# Mutating a minibinder against a STAS/SEC14 domain protein

The binder covers a largely nonpolar helical face of its target, along with neighbouring strands and loops bearing charged side chains. That target is a STAS/SEC14 domain-containing protein from Candidatus Lambdaproteobacteria bacterium RIFOXYD2_FULL_50_16. The 64-residue binder meets it with two helices and a C-terminal loop. Every structure and effect on binding here is computed, not measured.

Target sequence: MYKLEVHKHEKLVVAEYASSVTMAEVIEVTQKMITHPDYNPSLDGVSDYRNGNILFSVQEITAFADEASKNKIAAGRWCMLVSRPQETALLAIFKEHVKAQHPIELFCTLKAASEYLGKDLSKYLPLD

Starting binder: SVKEKAKKFLEKFKKYLRDNIFDELIENQGMSEKEAEKFLKKAVKIAEKFLKYSGDDIKVKFDN

Predicted complex (target, then binder):
Amino acid sequence: MYKLEVHKHEKLVVAEYASSVTMAEVIEVTQKMITHPDYNPSLDGVSDYRNGNILFSVQEITAFADEASKNKIAAGRWCMLVSRPQETALLAIFKEHVKAQHPIELFCTLKAASEYLGKDLSKYLPLD
Amino acid sequence: SVKEKAKKFLEKFKKYLRDNIFDELIENQGMSEKEAEKFLKKAVKIAEKFLKYSGDDIKVKFDN
């Protein structure tokens, strides 16, 4: 289950995941983002997995990372909100695989992510 | 305590890497054991930085 918002004036993409999160959902969110009329790769972004239970494998996230890097789908500051060790490990693997193509940081609090982006994420996402 | 919570998170994170990720990197991603070990060390450093940025208030969870 997911919500995707593209905020043109804030220059921010917000992707919120909840419940079980499959690779099919991540791909769908990515496709909707890329085709969104207000999207361009320079936007900053936040993907919120704090309430998501990741069901995709290492192999799936690695393949997604390679494809995202190859197609240069994003170039802004991107952060991942995450709270549990398993989800953090999978997203750390993602971060390492996209390396210098796409700067990504992981945070467990809205405050830390907001400070990283210089944008108030509490306008768009539930409090911790 | 914050330090105890961070330690518990890191222990579970490392266990997940050992139990579920290490063999996958070797068997399905084509890494040598040495490469997989180096990759896991990088992932641990990412988790340590993640916990450091949480500083005052670690909002981590351990189960649903």
């Amino acid at each position: 289950m997911y919500k995707l918002e593209v905020h043109k004036h804030e220059k921010l993409v917000v992707a919120e995941y909840a419940s079980s999160v499959t690779m099919a959902e991540v791909i769908e969110v990515t496709q909707k983002m890329i085709t969104h009329p207000d999207y361009n790769p320079s936007l900053d972004g936040v993907s919120d997995y704090r309430n998501g239970n990741i069901l995709f494998s290492v192999q799936e996230i690695t393949a997604f990372a390679d494809e995202a890097s190859k197609n240069k789908i994003a170039a802004g500051r991107w952060c991942m909100l995450v709270s549990r060790p398993q989800e953090t490990a999978l997203l750390a693997i993602f971060k390492e695989h996209v390396k210098a193509q796409h700067p990504i940081e992981l945070f467990c609090t809205l405050k830390a992510a907001s400070e990283y982006l210089g944008k108030d994420l509490s306008k768009y996402l539930p409090l911790d | 305590s914050v330090k105890e919570k961070a330690k518990k998170f890191l222990e579970k994170f490392k266990k997940y890497l050992r139990d579920n990720i290490f063999d996958e990197l070797i068997e399905n991603q084509g890494m040598s054991e040495k490469e997989a070990e180096k990759f896991l060390k990088k992932a641990v450093k990412i988790a340590e930085k993640f916990l450091k940025y949480s500083g005052d208030d670690i909002k981590v969870k351990f189960d649903n």

Each mutant is made from the running best, initially the starting binder.

## F9→M

Q: Would the binder bind better or worse after F9→M?

A: Far worse, by prediction. In helix 1, binder F9 rests against target R84, P85 and T88. With methionine, no reliable binding arrangement emerges, suggesting that a flexible chain cannot replace the flat ring.

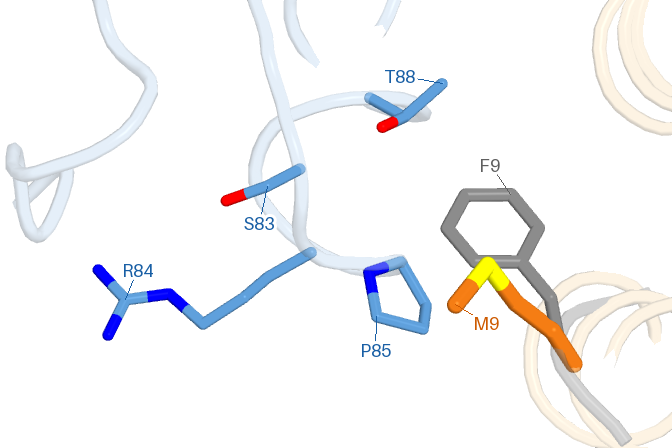
F9→M overlaid near target S83, R84, P85 and T88, with the old side chain gray, the new orange and target residues blue. Each close-up shows one of several predicted models, with close polar atoms joined by dashes; the text goes by what most predictions agree on, which may be fewer bonds.

## K49→P/K59→M

Q: Does K49→P/K59→M make this a weaker binder?

A: Yes, it is predicted to be much weaker, with no dependable placement. Originally, binder K49 forms a salt bridge with target E105, while binder K59 meets target T109 and D128. Both charges disappear, and proline may also distort helix 2.

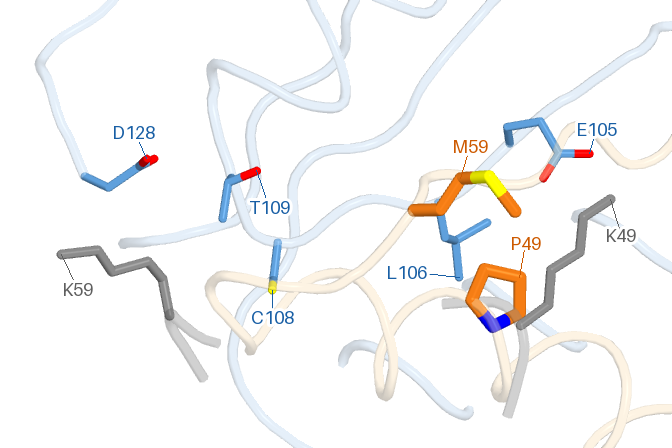
K49→P/K59→M overlaid near target E105, T109 and D128.

## F13→Q/F39→D

Q: How is F13→Q/F39→D expected to compare with the running best?

A: Likely much impaired. Binder F13 covers target T88 and A89, and binder F39 covers target I93, E96 and H97. The mutant cannot be placed reliably, perhaps because polar groups are costly to bury and aspartate repels target E96.

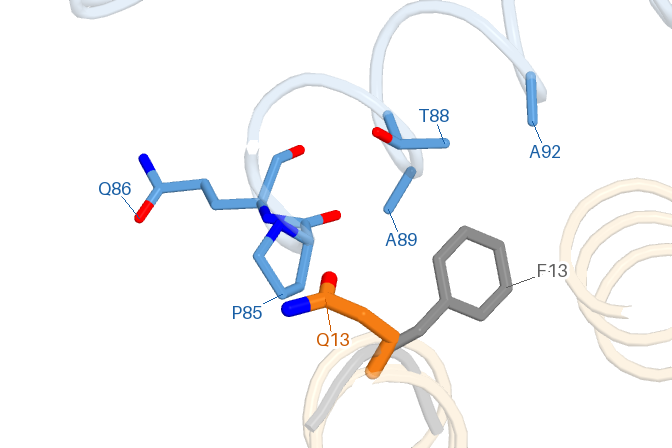
F13→Q overlaid near target T88, A89 and A92.

## F13→L/F62→R

Q: Would binding be better or worse after F13→L/F62→R?

A: Far worse in the model, with no convincing complex. Leucine keeps a nonpolar group for target T88 and A89 but lacks the ring, while arginine replaces a loop residue that only grazes target P85. Either mutation could be responsible.

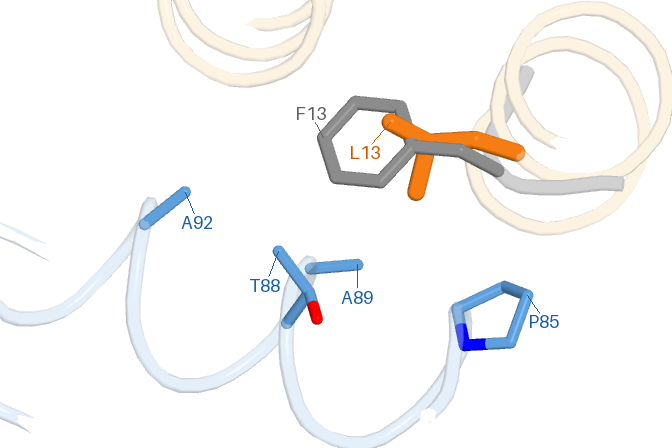
F13→L overlaid near target P85, T88 and A89.

## L25→F

Q: Does L25→F weaken the binder?

A: Yes, predicted binding drops sharply. Binder L25, in helix 1, just brushes target V58, yet the mutant's placement becomes uncertain. That slight contact does not explain the loss.

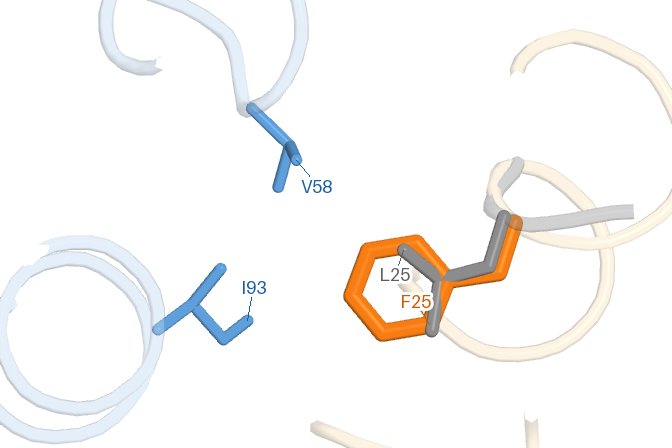
L25→F with target V58 and I93.

## F9→R/Y53→R

Q: What is the expected outcome of F9→R/Y53→R?

A: Likely severe impairment. Binder F9 lies against target R84, P85 and T88, and binder Y53 against target F107. With both rings gone, the binder docks differently: its R9 skims target I93, and its R53 makes a backbone hydrogen bond with target Q59.

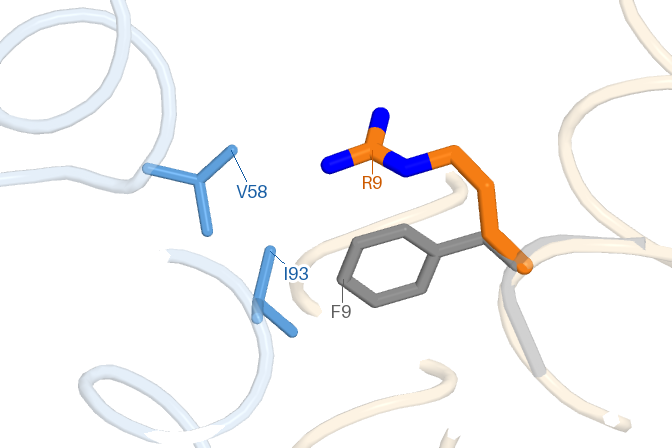
F9→R with target V58 and I93, the old binder laid onto the new pose.

## D57→Y

Q: Would the binder fare better or worse with D57→Y?

A: Far worse, as computed. Binder D57 sits in the loop, hardly reaching target T109, and the mutant has no trustworthy bound position. The contacts offer no clear reason.

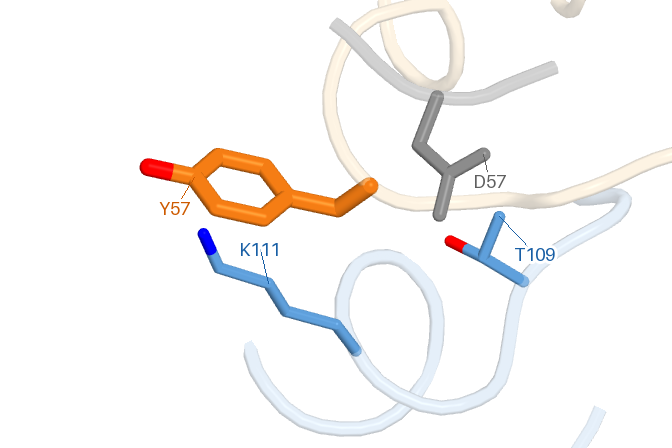
D57→Y overlaid near target T109 and K111.

## Y16→F/K61→R

Q: Does Y16→F/K61→R make this a weaker binder?

A: No, a stronger one by prediction, and it becomes the running best. In helix 1, binder F16 retains target Q86 and A89 and adds L90, a nonpolar neighbour that may suit a ring without a hydroxyl.

Binder R61 preserves lysine's hydrogen bonds to target N51 and the backbones of R50 and S83, despite the like charge of target R84 nearby. Binder F13 and F62 also settle against target A92 and P85, respectively. Neither mutation can be credited alone.

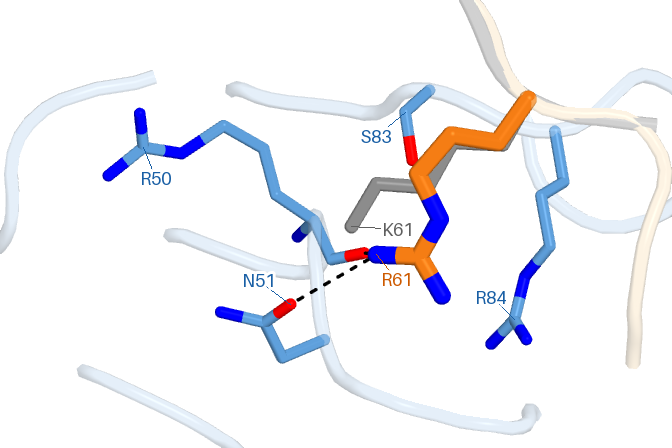
K61→R with target R50, N51, S83 and R84.

## K12→M/K49→I

Q: How is K12→M/K49→I expected to compare with the running best?

A: Likely impaired. Binder M12 still touches target P85 from helix 1, but I49 gives up the salt bridge to target E105, and binder F39 loses target H97. The missing bridge is a plausible cause, though it is not tested separately.

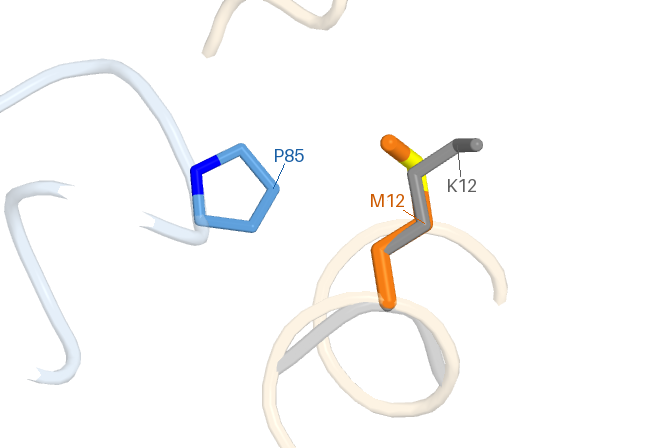
K12→M with target P85.

## R61→I

Q: Would binding be better or worse after R61→I?

A: Far worse in the prediction, with no reliable docking. Binder R61 ties the loop to target R50, N51 and S83. Isoleucine's short, branched side chain cannot donate hydrogen bonds, which probably undoes this attachment.

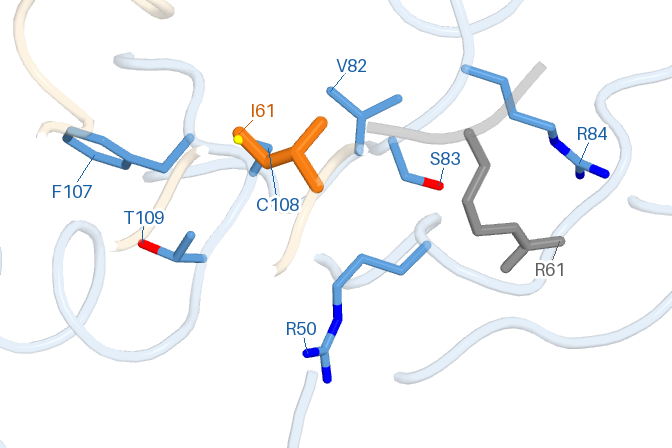
R61→I overlaid near target R50, S83 and R84.

## I46→L/F62→P

Q: Does I46→L/F62→P weaken the binder?

A: Yes, greatly, as modelled. In helix 2, binder L46 keeps target K95 but loses A92, and binder P62 scarcely reaches target P85. Binder F13, K42 and K49 also lose interactions, suggesting a wider disturbance that either mutation might cause.

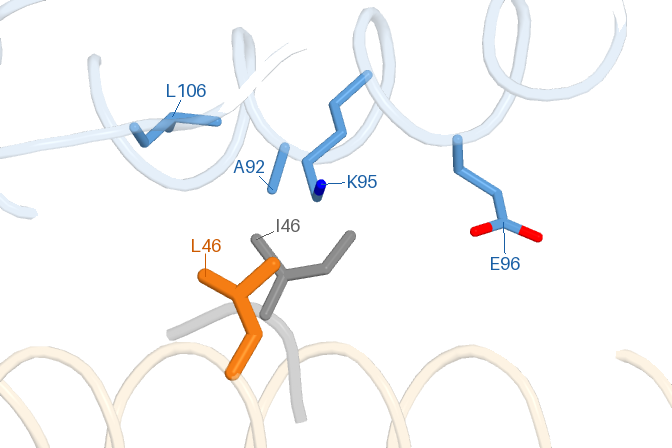
I46→L with target A92, K95, E96 and L106.

## K59→F/D63→N

Q: What is the expected outcome of K59→F/D63→N?

A: Likely much weaker binding, with placement left uncertain. Binder K59 lies against target T109 and D128, and binder D63 has a backbone hydrogen bond with target R84. Both mutations remove loop charges that may complement the target.

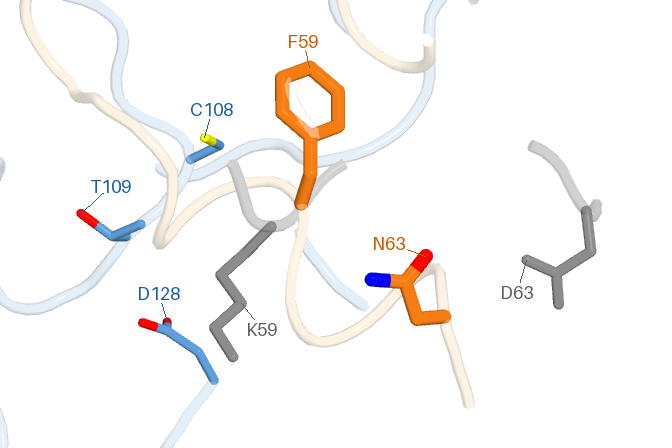
K59→F/D63→N overlaid near target C108, T109 and D128.

## F9→Y

Q: Would the binder bind better or worse after F9→Y?

A: Worse, the prediction suggests. Tyrosine adds hydrogen bonds to target T88 and the R84 backbone, and some packing appears elsewhere. However, binder K12, F13 and F16 lose target P85, A92 and L90, respectively. Accommodating the hydroxyl may cost more than its bonds repay.

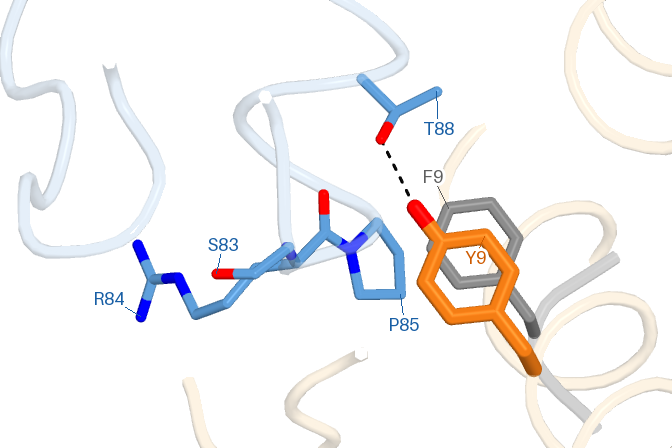
F9→Y with target R84, P85 and T88.

## F50→Y

Q: Does F50→Y make this a weaker binder?

A: Yes, far weaker by prediction. From helix 2, binder F50 nestles among target V82, T88, L106, F107 and C108, whereas tyrosine holds no lasting contact. This mostly nonpolar pocket seems unable to accept a hydroxyl.

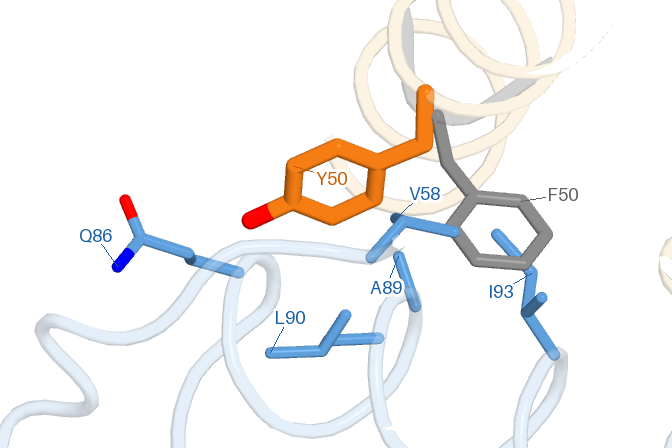
F50→Y with target V58, Q86, A89, L90 and I93, the old binder laid onto the new pose.

## A43→L

Q: How is A43→L expected to compare with the running best?

A: Likely improved, and this mutant becomes the running best. Binder A43, in helix 2, has no consistent target contact, but leucine reaches target A92 and I93. Covering that nonpolar patch apparently outweighs the contacts that binder F13, F16 and I21 lose with target A92, L90 and V58.

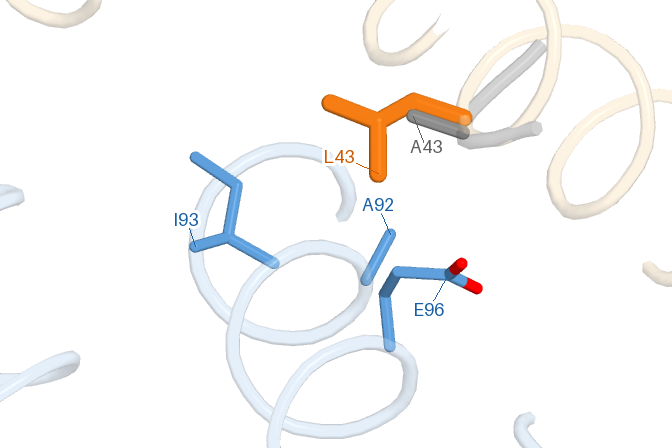
A43→L with target A92, I93 and E96.

## R18→K/E24→Q

Q: Would binding be better or worse after R18→K/E24→Q?

A: Neither; it is predicted to be similar, so the running best stays. In helix 1, binder position 18 makes no stable target contact either way. Binder E24 touches target V58 and Q59, while glutamine keeps V58 and hydrogen-bonds to its backbone.

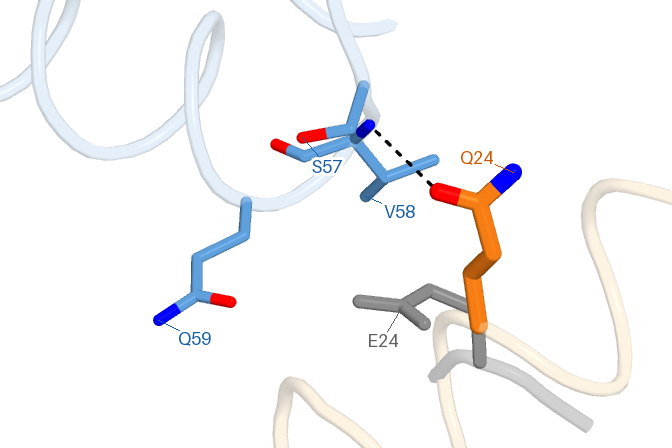
E24→Q with target S57, V58 and Q59.

## E24→Q

Q: Does E24→Q alone weaken the binder?

A: No, computed binding is essentially unchanged, and the mutation is not kept. The same hydrogen bond to target V58 forms, and binder I21 and Q29 gain contacts nearby. This suggests that R18→K hides no benefit in the double mutant.

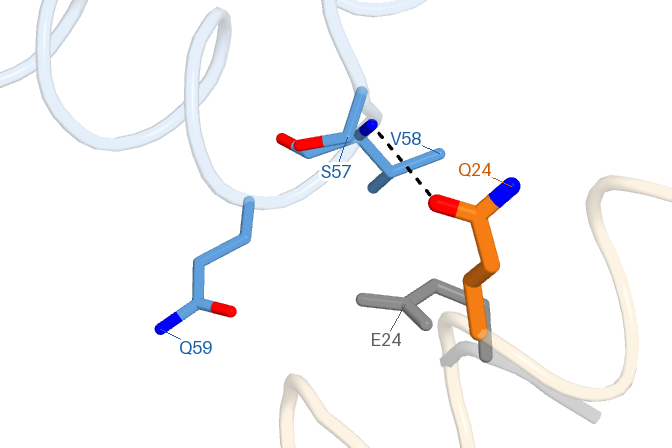
E24→Q with target S57, V58 and Q59.

## N28→Q

Q: What is the expected outcome of N28→Q?

A: Likely comparable binding, so the running best stands. Binder N28, in helix 1, leans on target Q59, which glutamine only grazes. New contacts from binder I21 and Q29 to target V58 and T62 may compensate.

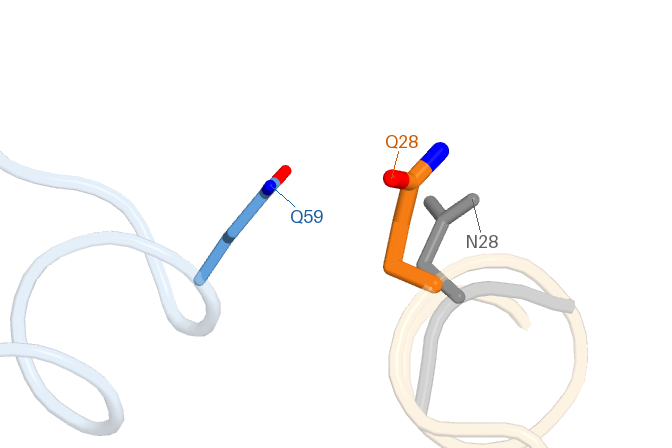
N28→Q with target Q59.

## What this target wants from a binder

The overall best carries Y16→F/A43→L/K61→R and is predicted to bind far better than the start, with a confidently modelled interface.

Final binder: SVKEKAKKFLEKFKKFLRDNIFDELIENQGMSEKEAEKFLKKLVKIAEKFLKYSGDDIKVRFDN

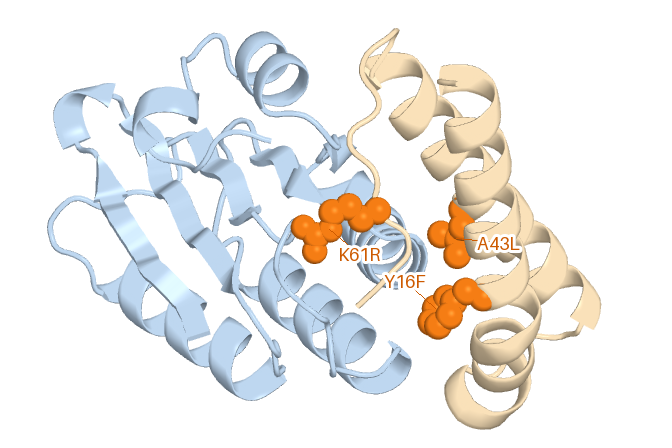
The final complex, with the target pale blue, the binder pale orange and side chains that differ from the start as orange spheres.

The predictions favor a nonpolar core: phenylalanine at binder position 9 against target P85 and T88, phenylalanine at 50 in the pocket around target V82 and L106, and leucine at 43 over target A92 and I93. Binder F13, F16, F39 and I46 complete this surface, though their evidence comes only from paired mutations.

Around that core, they favor a long hydrogen-bond donor at binder position 61 and, less certainly, lysine at 49 opposite target E105. Binder positions 24 and 28 accept glutamine without clear gain. The predictions argue against hydroxyls on binder rings 9 and 50, methionine at 9, isoleucine at 61, and the aromatic replacements tried at 25 and 57, even though those two positions hardly meet the target.